User: The target is an OmpA family protein from Vibrio, possibly a single domain: MQDEKIEKVEATNATESCTFDKNSMSLVLHYDTNEHYLTNVHKQAISKYLELVNEDKRILVEGHTDDVGSQAYNKSLSLRRASTASKYLKKDLGLGNRIVEKAFGESAPICKVNENKLSGCNRRVVLTIE
The starting nanobody is: QVQLVETGGGSVQAGDSLTLSCAASERTSSFYMMGWYRQVPGKEREPVAALLIRRRIINYADSVEGRFTISRDNAKNTMYLRMSSLKPEDTAVYYCAALRVRDGEDPERYWGQGTQVTVSS

Computed backbone of the complex, before any changes:
């Protein structure tokens, strides 16, 4: 039987601003170049994704960038991405004590340019319930 | 169109208890999240207690955990905040809040007007 909650959160291909990774059970929020603020589409996806959380789980928030620009710039950008997402969870949803935030800059790519033609696949925040 | 009305605020002494009520103009089960926030003049509103309705997840600010309890009565469309062992630093305007999330729509947040709680030493 189909799980309607999961399918509503999962975005279709690379033109969507959100995707769900079924292997890690993670929500991936995609960003345009140099952007770090959450969109309303991101917020809606977060709301659906958190229906998977239970009372004892933490939420890991990871910021990531593509490899364009300096390492220092990308570390800072990934921190801004993780921080704005974490602030929403902490302030708007009141989940402050559950949030673990990390920033990776460009150091943890999931897509290679030659193997993935999707622009911006590495520009992301990843939410994982653990 | 959604209305949230807080009641139960007032002046009490340190160590006393108060219960705040938030009456909603529609079923509380229609919201994704409900919660209590408080604001001291000159500071941002801060979350005090949050309830994610469908999963029944409750989260408290560290400063109130163990002293405050959030609950709701679905039949009355009302959320409560039972505050015990009150301290002068709990003095603030308390706001009820709700967040609605529907497919295909932007998330929408609603606020009540606020109710003053004053705790004297």
């Amino acid at each position: 039987m189909q799980d309607e909650k999961i399918e509503k959160v999962e975005a279709t291909n690379a033109t969507e601003s959100c995707t769900f990774d079924k292997n890690s059970m993670s929500l991936v929020l995609h960003y345009d170049t140099n952007e770090h603020y959450l969109t309303n589409v991101h917020k809606q996806a977060i709301s659906k994704y958190l229906e998977l959380v239970n009372e004892d789980k933490r939420i890991l928030v990871e910021g990531h960038t593509d490899d364009v620009g300096s390492q220092a710039y990308n570390k800072s950008l990934s921190l801004r991405r993780a921080s704005t997402a974490s602030k929403y969870l902490k302030k708007d949803l009141g989940l402050g004590n559950r949030i673990v935030e990390k920033a990776f800059g460009e150091s943890a790519p999931i897509c290679k340019v030659n193997e993935n033609k999707l622009s911006g696949c590495n520009r992301r925040v990843v939410l994982t319930i653990e | 169109q959604v209305q949230l009305v807080e009641t139960g605020g007032g002046s009490v002494q340190a160590g006393d208890s108060l219960t705040l009520s938030c009456a909603a103009s529609e079923r509380t089960s229609s919201f994704y999240m409900m919660g209590w926030y408080r604001q001291v003049p000159g500071k941002e509103r801060e979350p005090v207690a949050a309830l994610l309705i469908r999963r029944r997840i409750i989260n408290y600010a560290d400063s109130v955990e163990g002293r405050f309890t959030i609950s709701r009565d679905n039949a009355k469309n009302t959320m409560y905040l039972r505050m015990s062992s009150l301290k002068p630093e709990d003095t603030a305007v308390y706001y009820c809040a709700a967040l609605r999330v529907r497919d295909g729509e932007d998330p929408e947040r609603y606020w009540g007007q606020g109710t003053q709680v004053t705790v004297s030493s």
How does it sit on the target?

Reply: Its CDR3 lies along the target helix carrying Asn40, Gln44 and Lys48, while CDR1 meets target Ser47 and Leu93. CDR2 reaches target Glu51, Glu55 and Arg98, and the framework rests near target Lys91. Numbering runs sequentially along each chain, without an antibody scheme. All structures and outcomes here are computed predictions, not measurements.

User: Up, down or flat: binding with glutamine in place of the binder's Met33?

Reply: Down, by prediction. Methionine rests against target Leu93, whereas the mutated binder cannot be placed reliably, so no new contacts explain the drop. The starting design remains the baseline.

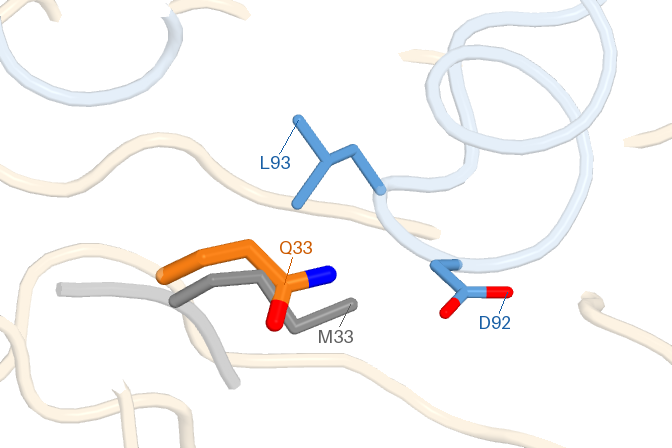
Glutamine (orange) in place of Met33 (gray), with target Asp92 and Leu93 (blue). Each close-up shows one of several predicted models, with close polar atoms joined by dashes; the description keeps to bonds found in a majority of the models.

User: How would lysine in place of Arg56, with tyrosines in place of Arg102 and Gly104, change engagement?

Reply: Predicted engagement weakens, so the baseline stays. Binder Arg56 has no stable contact, Arg102's backbone hydrogen-bonds to target Gln44, and Gly104 grazes that residue. The new design's placement is uncertain, and no single mutation can be blamed.

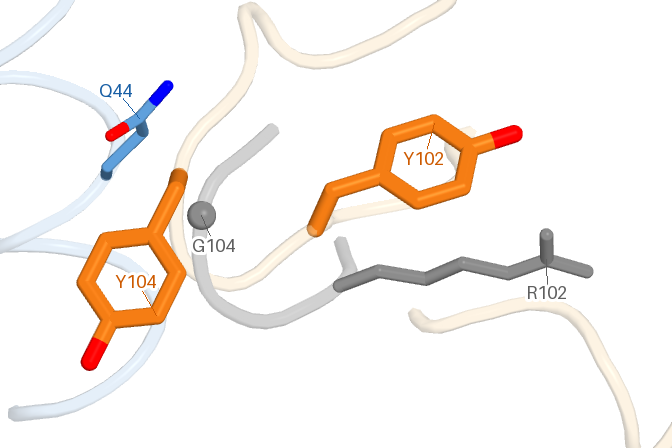
Tyrosines in place of Arg102 and Gly104, with target Gln44.

User: True or false: asparagine in place of Arg55 favors binding.

Reply: True, and the predicted gain is large. Arginine lies against target Glu51 and hydrogen-bonds to its backbone. Asparagine instead bonds to the backbones of target Leu50 and Val53, although binder Asn59 stops packing against target Gly94. A short amide probably suits the backbone groups exposed where this helix ends. This design becomes the baseline.

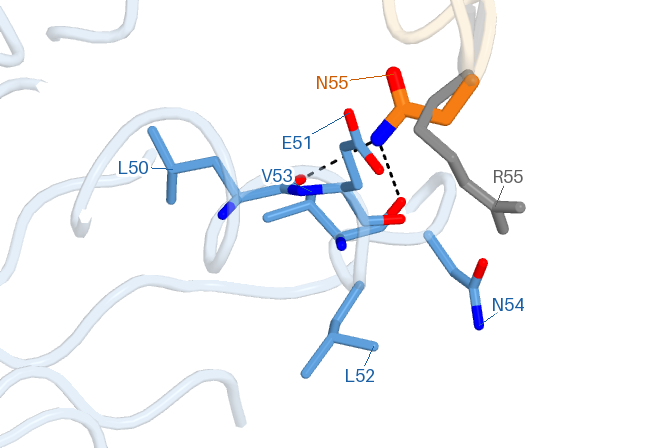
Asparagine in place of Arg55, with target Leu50 through Asn54.

User: Would lysine in place of Asn55, methionine in place of Arg102 and asparagine in place of Asp106 help or hurt?

Reply: They hurt predicted binding badly, and the baseline holds. Lysine trades the bonds to target Leu50 and Val53 for arginine-like contacts with Glu51. Methionine loses a faint touch on target Gln44, and Asn106 stays against target Asn40 without the hydrogen bond. Binder Arg109 also loses packing against target Asp92. This design alone cannot separate the causes.

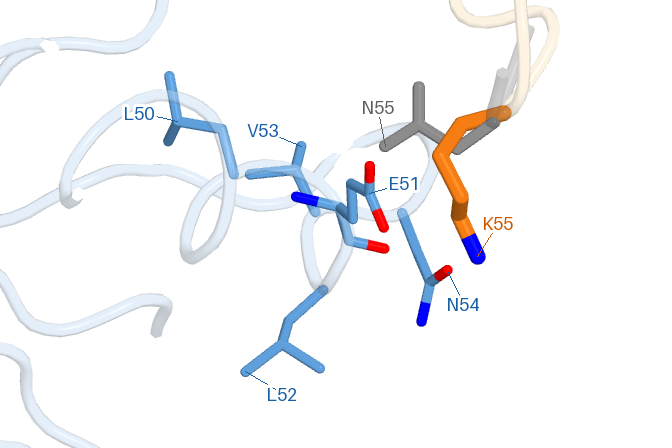
Lysine in place of Asn55, with target Leo50 through Asn54.

User: Is binding up, down or flat with only lysine in place of Asn55?

Reply: Far down, in the prediction. Lysine hydrogen-bonds to target Asn54 and the Glu51 backbone, but again gives up Leu50 and Val53. Like arginine, it seems too long to make those backbone bonds. Asparagine stays.

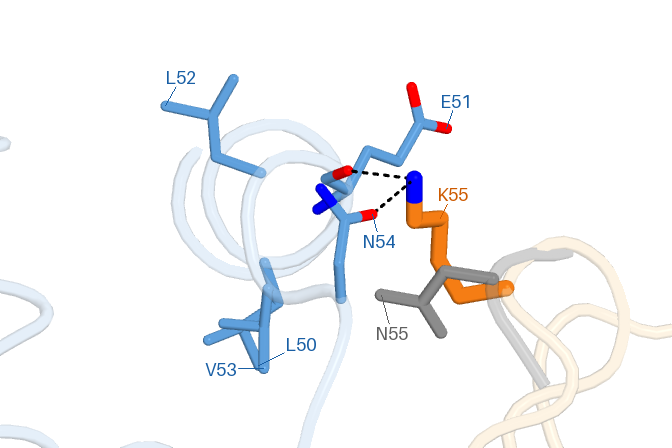
Lysine in place of Asn55, with target Leu50, Glu51, Val53 and Asn54.

User: What does proline in place of Asp106 do to engagement?

Reply: It strengthens modelled engagement. Proline still nestles against target Asn40, without aspartate's hydrogen bond, and binder Arg102 regains its backbone bond to target Gln44. The ring may steady CDR3 in a useful shape. Proline joins Asn55 in the baseline.

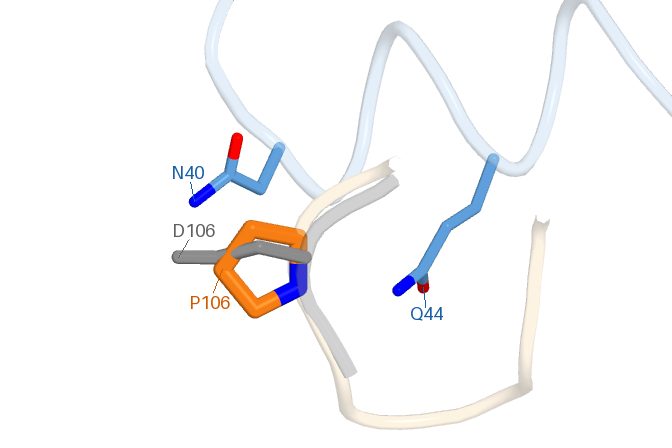
Proline in place of Asp106, with target Asn40 and Gln44.

User: True or false: glutamine in place of Arg109 improves on that baseline.

Reply: False; it is predicted to disfavor binding. Arginine hydrogen-bonds to the backbone of target Asp92, which the shorter glutamine hardly reaches. A new salt bridge between binder Glu44 and target Lys91 apparently cannot compensate, so arginine stays.

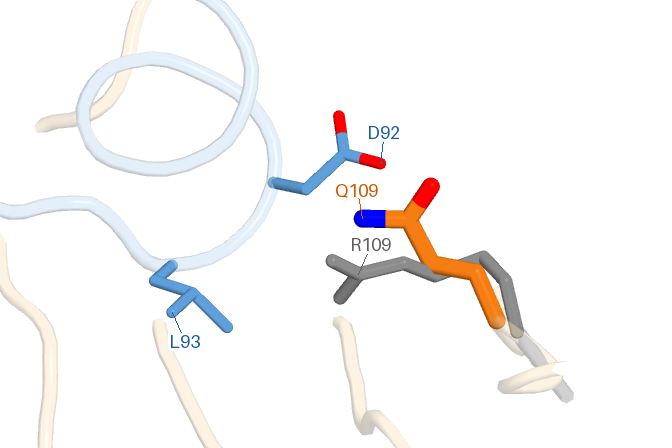
Glutamine in place of Arg109, with target Asp92 and Leu93.

User: Would tyrosine in place of Arg109 help or hurt?

Reply: It hurts computed binding greatly and is dropped. The ring leans on target Asp92 but makes no backbone bond. Both replacements lose that bond, suggesting that arginine's reach and hydrogen-bond donors matter more than bulk.

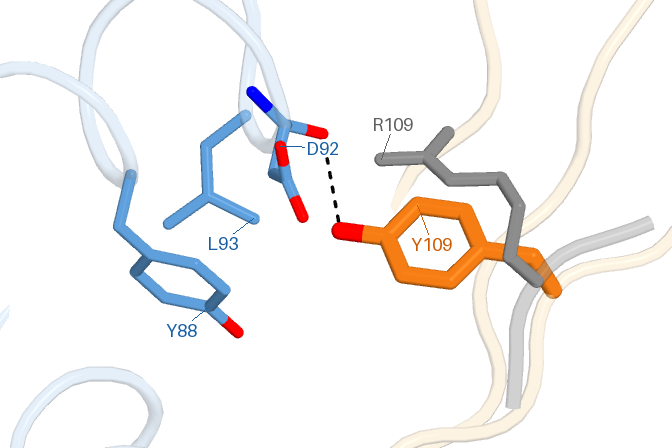
Tyrosine in place of Arg109, with target Tyr88, Asp92 and Leu93.

User: Up, down or flat with alanine in place of Gly104?

Reply: Predicted binding is about flat. Either residue only skims target Gln44, and a backbone hydrogen bond from binder Tyr60 to target Asn97 disappears at little apparent cost. The baseline keeps glycine.

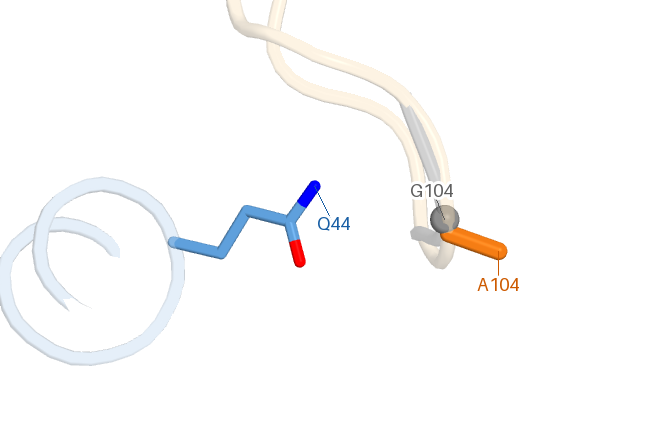
Alanine in place of Gly104, with target Gln44.

User: How would glycine in place of Pro106 change engagement?

Reply: Expected engagement is essentially unchanged, so proline stays. Contact with target Asn40 fades, while target Gln44 exchanges its bond to binder Glu105 for bonds to Asp103 and the Gly104 backbone. Since flexible glycine does about as well, proline's earlier gain may owe more to removing aspartate than to stiffening the loop.

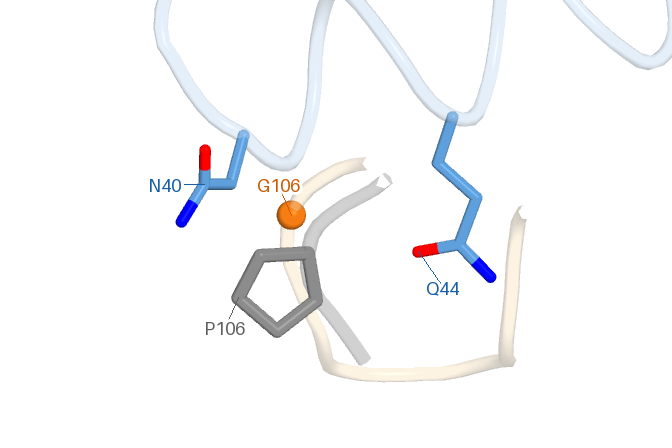
Glycine in place of Pro106, with target Asn40 and Gln44.

User: True or false: proline in place of Ile57 favors binding.

Reply: False; predicted binding falls sharply, and the baseline stands. Isoleucine lies across target Val53, Asn54 and Glu55, but with proline no trustworthy arrangement emerges. Proline lacks a backbone NH and might distort CDR2, though no contacts confirm this.

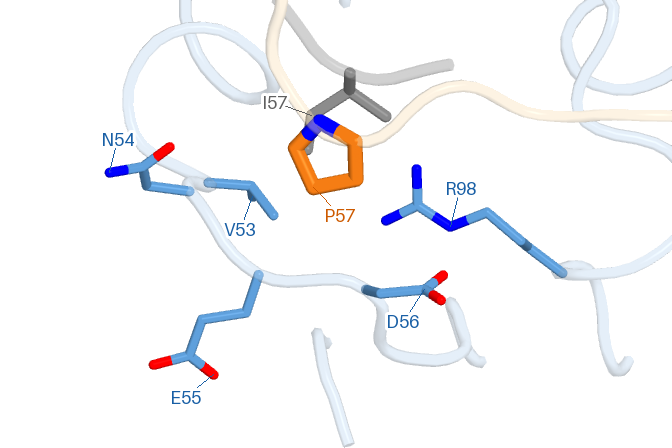
Proline in place of Ile57, with target Val53, Asn54, Glu55 and Arg98.

User: Do alanine in place of Val101, proline in place of Gly104 and leucine in place of Pro106 help or hurt?

Reply: Together they severely hurt predicted binding, and none is kept. Position 101 shifts from target Ser47 to Gln44, Pro104 presses on that same glutamine, and Leu106 leaves target Asn40 to brush it too. Binder Tyr32, Tyr37 and Arg102 lose hydrogen bonds to target Ser47, Lys91 and Gln44, respectively. New contacts join binder Tyr32, Glu44 and Pro107 to target Tyr88, Lys91 and Asn40. Reshaping CDR3 seems to disturb the wider interface.

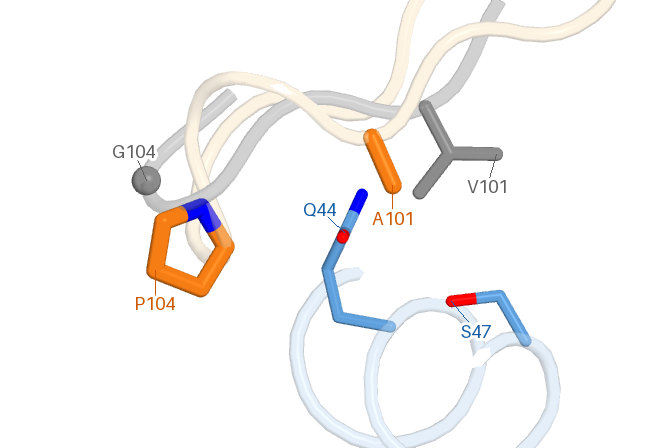
Alanine in place of Val101 and proline in place of Gly104, with target Gln44 and Ser47.

User: Up, down or flat with histidine in place of Asp103, serine in place of Glu105 and tyrosine in place of Pro106?

Reply: Steeply down, as computed, leaving the baseline unchanged. The original residues supply a salt bridge to target Lys48, a backbone bond to target Gln44 and packing against target Asn40. Removing the charge pair could contribute, but this design cannot be positioned confidently, so the cause is unresolved.

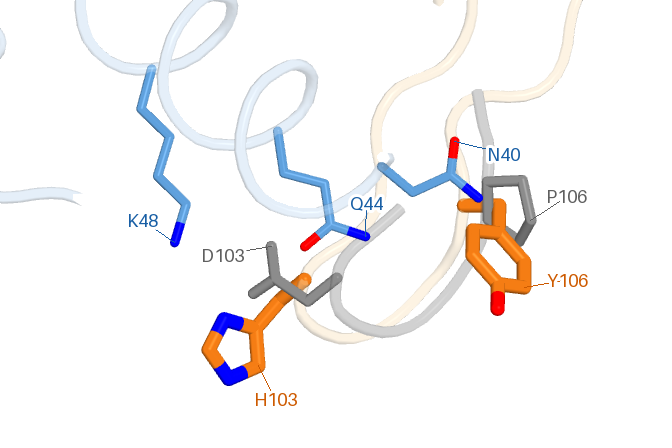
Histidine in place of Asp103 and tyrosine in place of Pro106, with target Asn40, Gln44 and Lys48.

User: How does engagement change with phenylalanine in place of Tyr32, glutamine in place of Met33 and leucine in place of Ile57?

Reply: Predicted engagement strengthens, making this the baseline. Phe32 loses tyrosine's bond to the target Ser47 backbone but stays against that residue and adds hydrophobic Leu50 and Leu93. Gln33 keeps contact with target Leu93 and bonds to its backbone. Leu57 retains target Val53 and Asn54, exchanging Glu55 for Arg98.

Elsewhere, binder Pro107 meets target Asn40 and binder Arg109 gains a salt bridge to target Asp92, while binder Tyr37 loses its bond to target Lys91. No mutation earns sole credit. Gln33 fares worse alone in the starting design, so either its surroundings matter or its partners outweigh its cost.

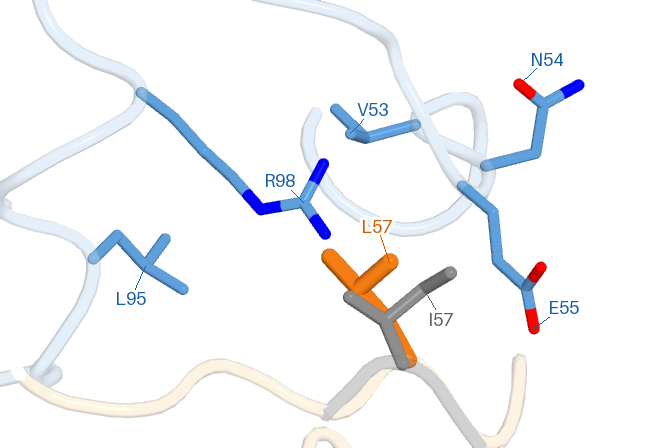
Leucine in place of Ile57, with target Val53, Asn54, Glu55 and Arg98.

User: True or false: glycine in place of Leu57 favors binding.

Reply: False; the predicted loss is large, so leucine stays. Glycine abandons target Val53, Asn54 and Arg98. Binder Asn55 and Asn59 lose bonds to the target's Glu51 and Gly94 backbones, and binder Gln33 loses packing against target Leu93, although binder Phe32 gains contact with target Glu51. A branched hydrophobic side chain here probably braces neighboring contacts.

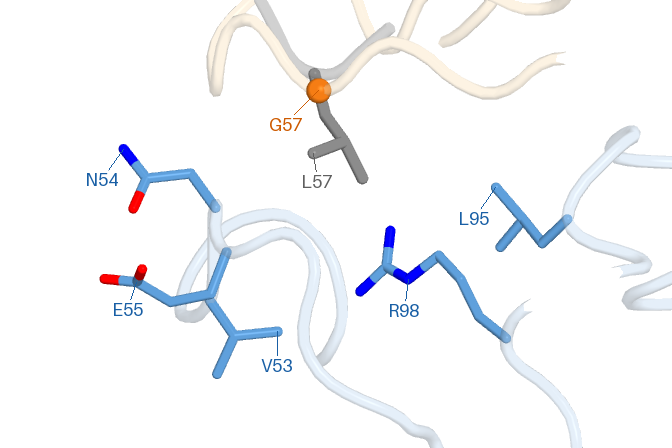
Glycine in place of Leu57, with target Val53, Asn54 and Arg98.

User: Which design is best overall, and what does this target want?

Reply: The best carries Phe32, Gln33, Asn55, Leu57 and Pro106, with a confidently modelled interface and far better predicted binding than the start: QVQLVETGGGSVQAGDSLTLSCAASERTSSFFQMGWYRQVPGKEREPVAALLIRNRLINYADSVEGRFTISRDNAKNTMYLRMSSLKPEDTAVYYCAALRVRDGEPPERYWGQGTQVTVSS

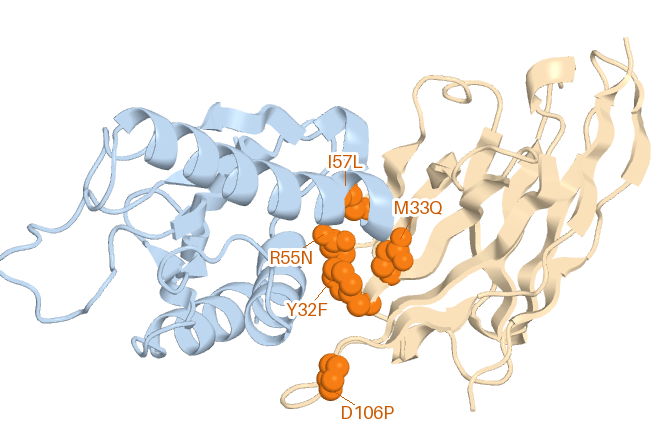
The final complex, with the target pale blue, the binder pale orange and side chains that differ from the start as orange spheres.

The predictions most clearly favor a short amide at binder position 55 to bond with the target's helix end, a branched hydrophobic residue at 57 against target Val53 and Asn54, and arginine at 109 to reach target Asp92. Phe32 and Gln33, around target Leu93, are supported only in combination with Leu57. Binder Val101 against the helix and Asp103 opposite target Lys48 look worth keeping, though neither is changed alone. Binder position 104 tolerates alanine, and 106 accepts proline or glycine.

They disfavor long, positively charged residues at binder position 55, proline or glycine at 57, glutamine or tyrosine at 109, and the combined mutations that put bulky residues into CDR3.